The target is a type II secretory pathway component from the Stutzerimonas stutzeri subgroup, possibly a single domain of it: MTAAVERQAPATLHLQAIFRGAQSARAVLNGQSLRVGDTLADARVLAINTNSVLIERDGQQQTLRLVAPIITPSQVRP

The starting binder is an antibody Fv: VH: QVQLQQSGAELMKPGASVKISCKATGYSITKAYMEWVKQRPGHGLEWIGEIALSKDFIHYNEKFKGKATFTADKSSNTAYMQLSSLTSEDSAVYYCARRPFKSRKRPRYWGQGTSVTVSS VL: DIKMTQSPSSMYASLGERVTITCKASQDISNLLNWFQQKPGKSPKTLIYRASNLFDGVPSRFSGSGSGQDYSLTISSLEYEDMGIYYCLQDSKSPFTFGSGTKLEIK

Co-folded model of the target and the binder:
């Protein structure tokens, strides 16, 4: 079969930030701000925790964790 | 063959609570989201929210928080929605709908609807 | 909340006519747009999911198109059985929201 199904491979999701207010939380995935129940790249946000986000994608659960910042000597006192 | 069989019509008094059932056959309710939708003449369709039992996930449209409560029973393969403190505004047809987790993002299957009438 | 603006609210069309119904979302919904048909006294029936995917058993005269904020449902040649109310639904951002519906009548 030579006709290809025009489907993009699922994008890799990068958790970039978590913002928490008194009544709501938002997570930034691939530059987009999402709340619980929102979808990006076929991933459904199920929970936004302190340093991680639980997603469901194609029936599988996955925890995305914030990437630790690279700490320069000027920002860290040993 | 996926089928969603909802409980029968309900005639209720204001202030009461009603519990609508949605029995699934042809799949396990642990493999999908179960959504609930309200329809009133002249008000179109409103999404109430959803439950995914196997993911410990329940999410309500803010408009229906405090009004609707979702539960499900794996052993009977049945989802439930309870509506509390009924008023005439709650008179509507209510649908359950299944949205599967897997299978290439397959579409929703709908229950037949449950009519709830709240007497004045 | 994402507002779905569906047009037209009602229409009359002749058998065999090409019919187009549109939905505009208030923000990008990334093709997470569904179309349903509802006949009087019946539950909604899925026609199209993810903007352009035809659900099993739906006649090929139905097609969906669009991206971003703008989506359309087309019936290439209207048949009598296509009479009913058509709704769009976005399932990109919670709460999921429906268009107001399009009543399609055959003249």
């Amino acid at each position: 079969m030579t006709a290809a199904v025009e489907r993009q491979a699922p994008a890799t999701l990068h958790l970039q930030a978590i913002f928490r207010g008194a009544q709501s939380a938002r997570a930034v995935l691939n530059g987009q701000s999402l709340r619980v129940g929102d979808t990006l790249a076929d991933a459904r946000v199920l929970a936004i925790n302190t340093n991680s986000v639980l997603i469901e994608r194609d029936g599988q659960q996955q925890t995305l964790r914030l990437v630790a910042p690279i700490i320069t000597p000027s920002q860290v006192r040993p | 063959q996926v089928q969603l069989q909802q409980s029968g019509a309900e005639l209720m008094k204001p202030g009461a609570s009603v519990k609508i059932s949605c029995k699934a056959t042809g799949y396990s309710i642990t493999k999908a989201y179960m959504e609930w939708v309200k329809q009133r003449p002249g008000h179109g369709l409103e999404w109430i929210g959803e439950i995914a039992l196997s993911k410990d996930f329940i999410h309500y449209n803010e408009k229906f928080k405090g009004k609707a409560t979702f539960t499900a029973d794996k052993s009977s393969n049945t989802a439930y929605m309870q509506l509390s403190s009924l008023t005439s505004e709650d008179s509507a047809v209510y649908y359950c709908a299944r949205r599967p987790f897997k299978s290439r993002k397959r579409p929703r299957y709908w229950g037949q609807g449950t009519s709830v009438t709240v007497s004045s | 909340d994402i507002k779905m603006t569906q047009s037209p609210s009602s229409m009359y069309a002749s058998l065999g006519e090409r019919v187009t119904i549109t939905c505009k979302a208030s923000q990008d919904i990334s093709n997470l747009l569904n179309w349903f048909q509802q006949k009087p006294g019946k539950s909604p029936k899925t026609l199209i999911y993810r903007a352009s995917n035809l659900f099993d058993g739906v006649p090929s005269r139905f097609s969906g198109s669009g991206s971003g904020q703008d989506y359309s449902l087309t019936i290439s040649s209207l048949e009598y059985e296509d009479m009913g109310i058509y709704y769009c639904l976005q399932d990109s951002k919670s709460p999921f929201t429906f268009g107001s519906g399009t009543k399609l009548e055959i003249k």

The site is built around target strands that offer hydrophobic Val36 and Leu46 beside charged Arg44 and Glu56, with acidic loops nearby. At the start, VH Phe57 covers Val36, Arg44 and Leu46, VH Tyr33 hydrogen-bonds to Glu56, and VH Glu50 pairs with Arg44. CDR-L3 runs along Gly37 to Thr39.

Antibody residues are labelled VH or VL and numbered sequentially along each chain; unlabelled residues are the target's. Every structure and binding outcome here is computed, and none comes from an assay. Each variant is compared with its parent, the best design up to that point.

We begin with VH Phe57→Trp, and predicted affinity falls sharply. The phenyl ring lay against Val36, Arg44 and Leu46, but with tryptophan the complex cannot be modelled reliably. The larger ring may simply not fit.

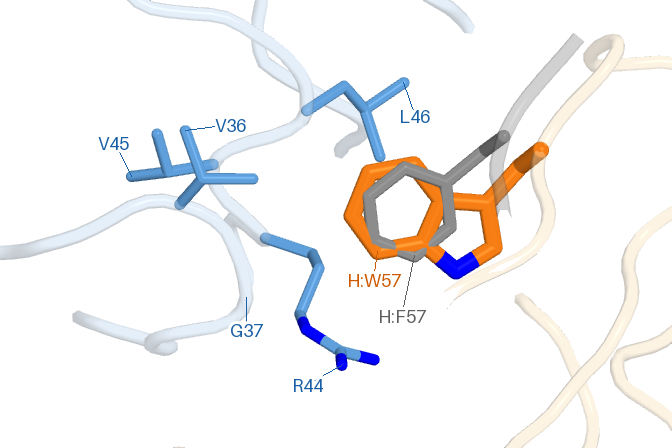
VH Phe57→Trp near Val36, Arg44 and Leu46, with the old side chain gray, the new one orange and target residues blue. In every panel, a dashed line is a polar contact in that particular model; the text counts only contacts that most of the models share.

VH Arg99→Met is expected to be a much stronger binder. The arginine held its bulky, charged tip close to Arg44, probably an awkward pairing, whereas methionine only grazes that residue. VH Tyr33 now rests on Arg44 and Glu56, and VH Arg106 gains a salt bridge to Glu56. This becomes the parent.

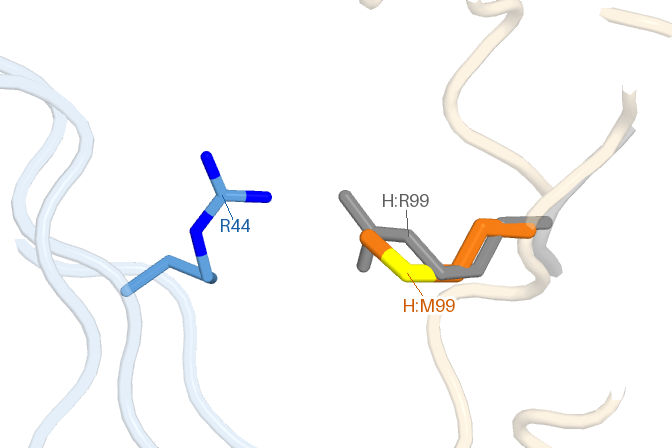
VH Arg99→Met beside Arg44.

With VH Tyr33→Ser + VL Phe96→Tyr, predicted affinity drops steeply. Both original rings touched Arg44, and VH Tyr33 also hydrogen-bonded to Glu56. No dependable pose emerges. Serine is probably too short to do the tyrosine's work, though we cannot separate the two swaps.

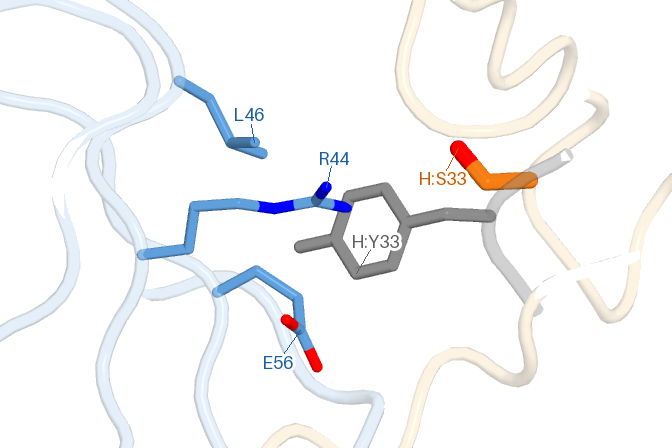
VH Tyr33→Ser with Arg44, Leu46 and Glu56.

Next comes VH Lys55→Leu + VH Ser103→Arg + VL Ser92→Asn, and predicted affinity rises. The leucine keeps the lysine's contacts with Leu46 and Gln61, adds Glu56, and trades a hydrogen bond to Gly59 for one from its own backbone to Gln61. At VH 103, serine merely touched Asp42; arginine bonds to that residue's backbone, lies against Arg44 and takes over the Glu56 salt bridge from VH Arg106. VL Asn92 retains the backbone bond to Thr39.

Nearby, VH Arg104 and VL Arg50 gain salt bridges to Asp42, while VL Lys93 loses one to Asp38. Greasy packing and charge pairing could both contribute, and all three swaps go forward together.

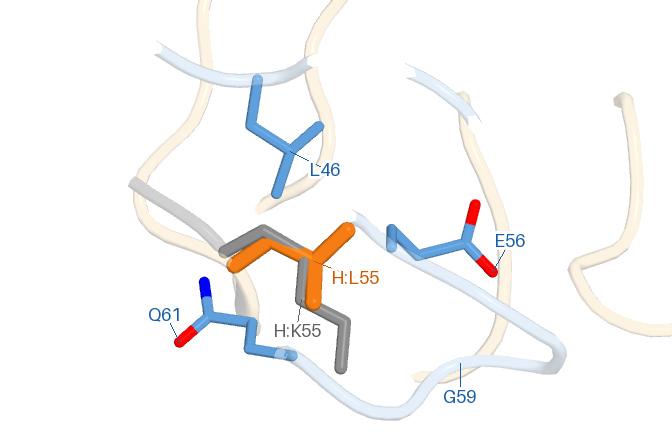
VH Lys55→Leu among Leu46, Glu56, Gly59 and Gln61.

VH Phe57→Leu + VH Phe101→Tyr + VH Arg104→Glu should bind far more weakly, by prediction. The leucine reaches Leu46 but loses Val36, while the tyrosine sits on Gly59 as before. Glutamate gives up the salt bridge to Asp42, and the one from VL Arg50 disappears too. Thinner packing and an acid facing an acidic loop are both plausible causes.

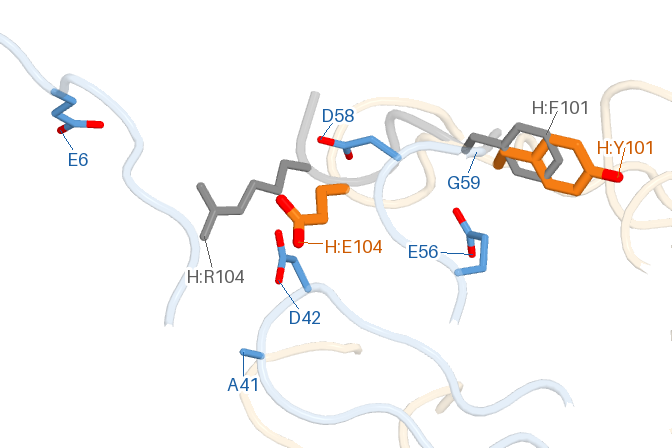
VH Phe101→Tyr and VH Arg104→Glu near Asp42, Asp58 and Gly59.

For VH Phe57→Leu + VH Arg103→Trp, the computed loss of affinity is also large. The leucine misses Val36 and hardly reaches Leu46. Tryptophan lies against Thr39 and Arg44, but the arginine's bonds to Asp42 and Glu56 are gone, as is the VL Arg50 salt bridge. The new packing apparently cannot cover these combined losses.

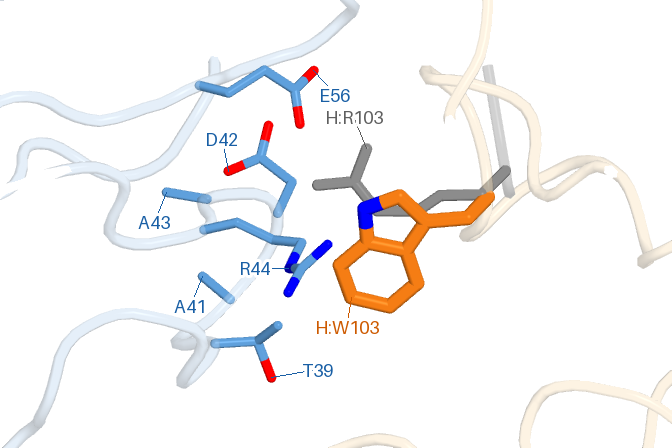
VH Arg103→Trp near Thr39, Asp42, Arg44 and Glu56.

VH Arg104→Ser + VL Lys93→Phe leaves predicted affinity about level, so the parent stays. Serine drops the salt bridge to Asp42, and phenylalanine leans on Asp38 as lysine did. Unless the swaps offset each other, that salt bridge is dispensable.

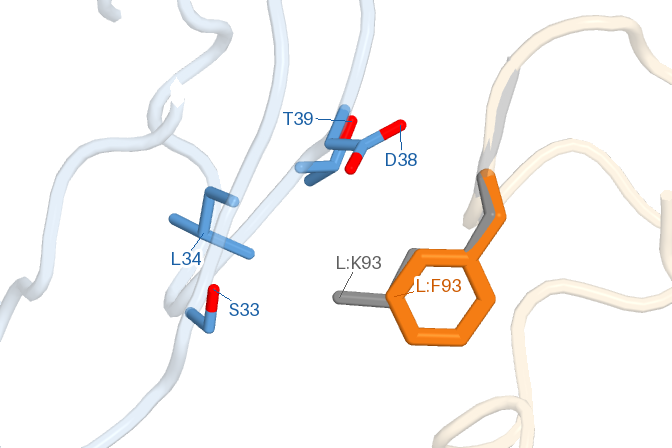
VL Lys93→Phe near Leu34, Asp38 and Thr39.

VL Ser94→Thr + VL Phe96→Gln is likewise expected to bind much like the parent. Threonine preserves the backbone hydrogen bonds to Arg35 and Asp38 and the contact with Gly37. Glutamine mostly lets go of Arg44, suggesting that the ring it replaces contributes little.

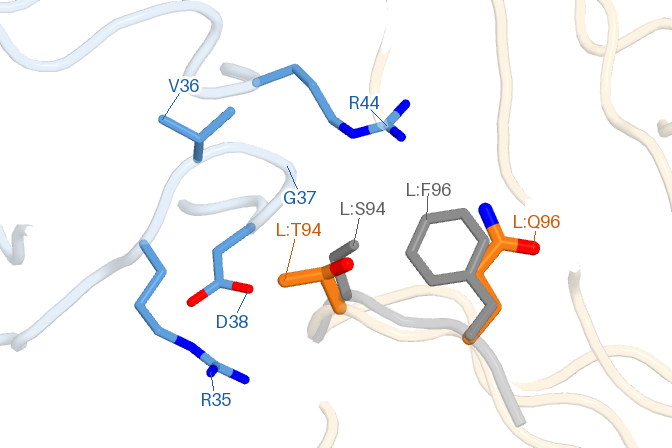
VL Ser94→Thr and VL Phe96→Gln with Arg35, Gly37, Asp38 and Arg44.

When we take VL Asn92→Gly alone, predicted affinity holds steady. The bond to Thr39 joins backbone to backbone, so it survives without a side chain. Meanwhile VH Arg103 shifts from Arg44 and Glu56 toward Gln8 and Asp58, at no apparent cost.

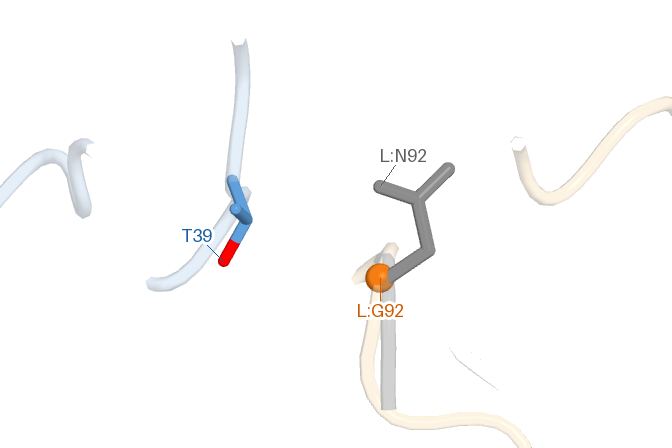
VL Asn92→Gly beside Thr39.

VL Phe55→Met makes no real difference to predicted binding. Neither side chain stays in touch with the target, which probably explains the indifference.

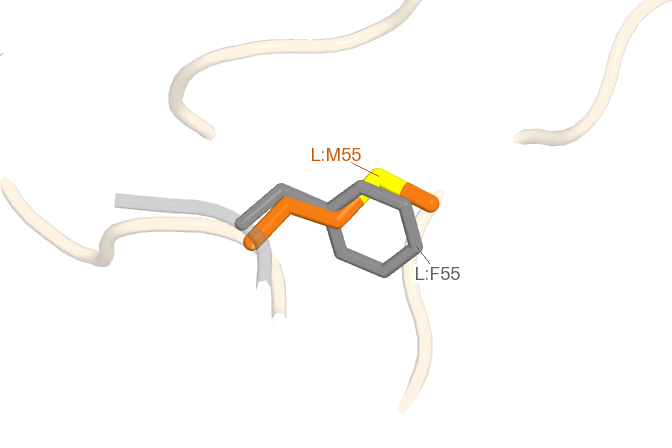
VL Phe55→Met, with no target residue close enough to draw.

VH Tyr33→Trp + VH Phe57→Ile is expected to be a far weaker binder. The parent's rings covered Arg44 and Glu56 on one side, Val36 and Leu46 on the other, and this variant finds no trustworthy pose. Both replacements are hydrophobic, so shape or the missing tyrosine hydroxyl may matter more than greasiness.

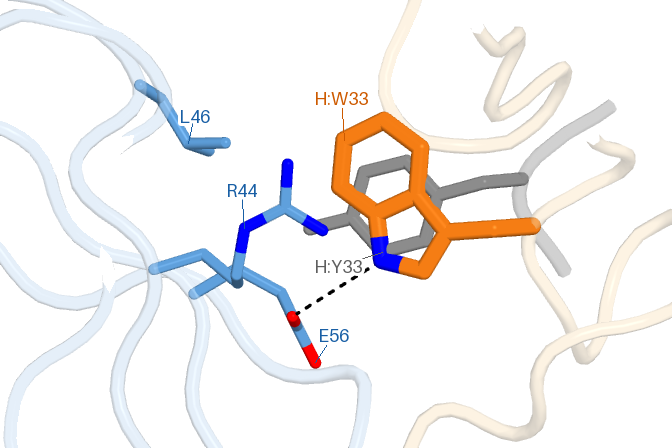
VH Tyr33→Trp with Arg44, Leu46 and Glu56.

After VL Asn92→Arg, predicted affinity is essentially unchanged. The backbone bond to Thr39 persists, and arginine adds hydrogen bonds to Gln32 and the Thr39 backbone, while VH Arg103 again leaves Glu56 for Asp58. With glycine and arginine performing alike, the main chain seems to be what counts at VL 92.

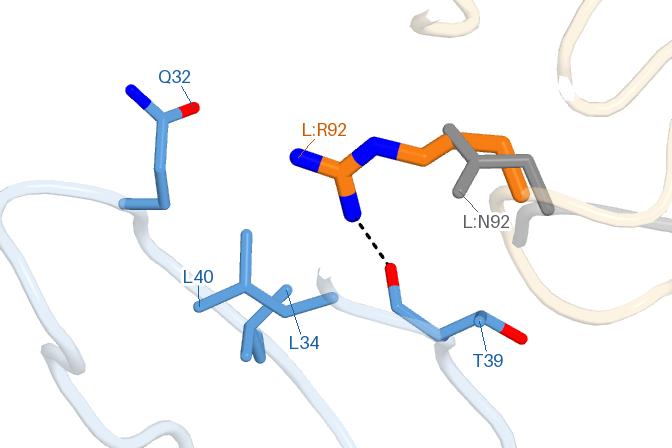
VL Asn92→Arg near Gln32 and Thr39.

Now VH Met99→Lys + VH Arg108→Tyr, which is expected to be a stronger binder and becomes the parent. Methionine had no lasting target contact, lysine puts a positive charge near Arg44, and VH 108 stays clear of the target either way. Those contacts do not explain the gain.

The effect may be indirect, since VH Arg103 leaves Arg44 and Glu56 to form a salt bridge with Asp42 and a hydrogen bond to the Gln8 backbone. Notice that positive charge at VH 99 is tolerated in this combination, so the original arginine's drawback may have been its shape as much as its charge.

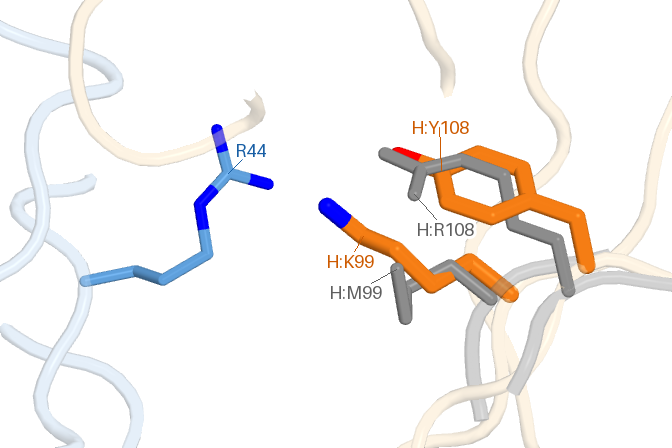
VH Met99→Lys and VH Arg108→Tyr, shown with Arg44.

VH Ala32→Gly + VH Asp56→Gly + VH Pro107→Ala barely moves predicted affinity, and the parent is kept. None of these positions holds a contact before or after. Small changes elsewhere may cancel: VH Phe101 picks up Glu56, for example, while VH Leu55 loses its backbone bond to Gln61.

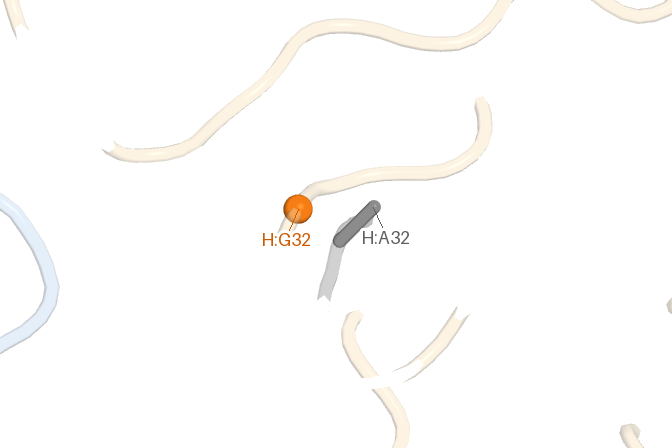
VH Ala32→Gly, with no target residue near enough to show.

Predicted affinity falls with VH Phe57→Leu + VL Lys93→Tyr. Tyrosine keeps the contact with Asp38, but leucine once more touches Leu46 without Val36. Since an aromatic ring at VL 93 was tolerated earlier, the leucine is the likelier cause.

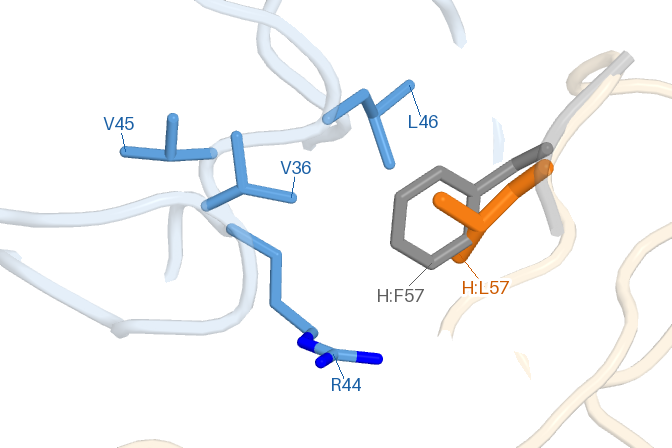
VH Phe57→Leu with Val36, Arg44 and Leu46.

VH Tyr33→Gln + VH Phe57→Leu + VH His59→Phe is expected to be a much weaker binder. It removes the two rings over Arg44, Glu56, Val36 and Leu46, along with a histidine that touched Val36 and hydrogen-bonded to its backbone, a bond phenylalanine's side chain cannot make. No credible pose remains, so we cannot apportion the loss.

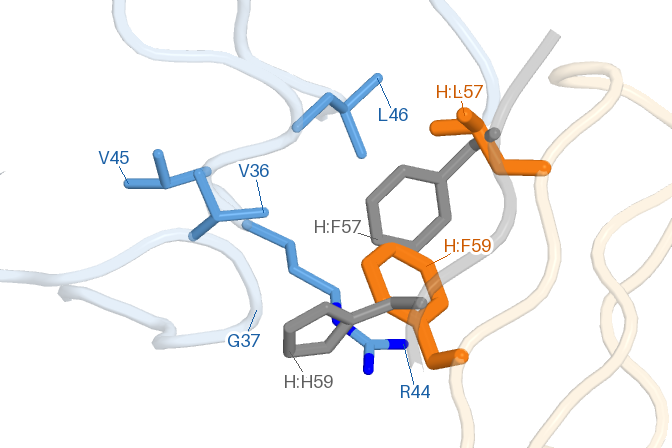
VH His59→Phe and VH Phe57→Leu near Val36, Gly37 and Leu46.

The best design overall therefore carries VH Lys55→Leu + VH Arg99→Lys + VH Ser103→Arg + VH Arg108→Tyr + VL Ser92→Asn. Its interface is modelled with confidence, and its predicted affinity is far above that of the start.

Here is its sequence: VH: QVQLQQSGAELMKPGASVKISCKATGYSITKAYMEWVKQRPGHGLEWIGEIALSLDFIHYNEKFKGKATFTADKSSNTAYMQLSSLTSEDSAVYYCARKPFKRRKRPYYWGQGTSVTVSS VL: DIKMTQSPSSMYASLGERVTITCKASQDISNLLNWFQQKPGKSPKTLIYRASNLFDGVPSRFSGSGSGQDYSLTISSLEYEDMGIYYCLQDNKSPFTFGSGTKLEIK

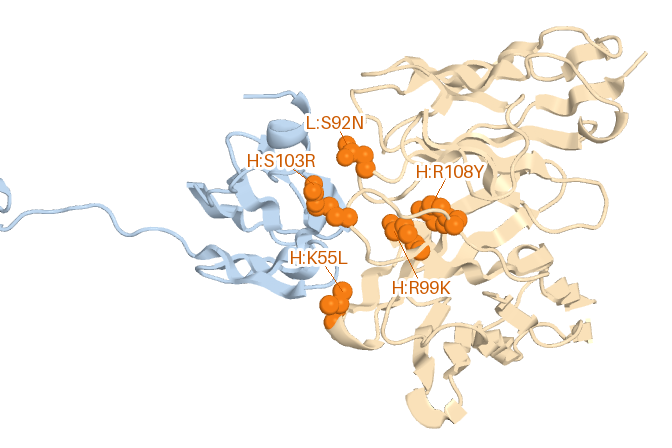
The whole final complex, with the target pale blue, the binder pale orange and side chains that differ from the start as orange spheres.

So what does this target want? The predictions favor phenylalanine at VH 57, spanning Val36 and Leu46, and tyrosine at VH 33, resting on Arg44 and bonding to Glu56. Every variant that replaced either is expected to bind more weakly, although only VH Phe57→Trp was tried alone. Around them, the best model retains VH Glu50 against Arg44 and VH His59 at Val36, and sets VH Leu55 on Leu46.

The predictions also favor a basic CDR-H3 facing Asp42, Glu56 and Asp58, with arginine at VH 103 and methionine or lysine at VH 99, the latter tested alongside VH Tyr108. VL 92 to 94 accept varied side chains, apparently because they hold Asp38 and Thr39 largely through the backbone. What they counsel against is arginine at VH 99, any reshaping of the two central rings and, more tentatively, an acid at VH 104 or tryptophan at VH 103.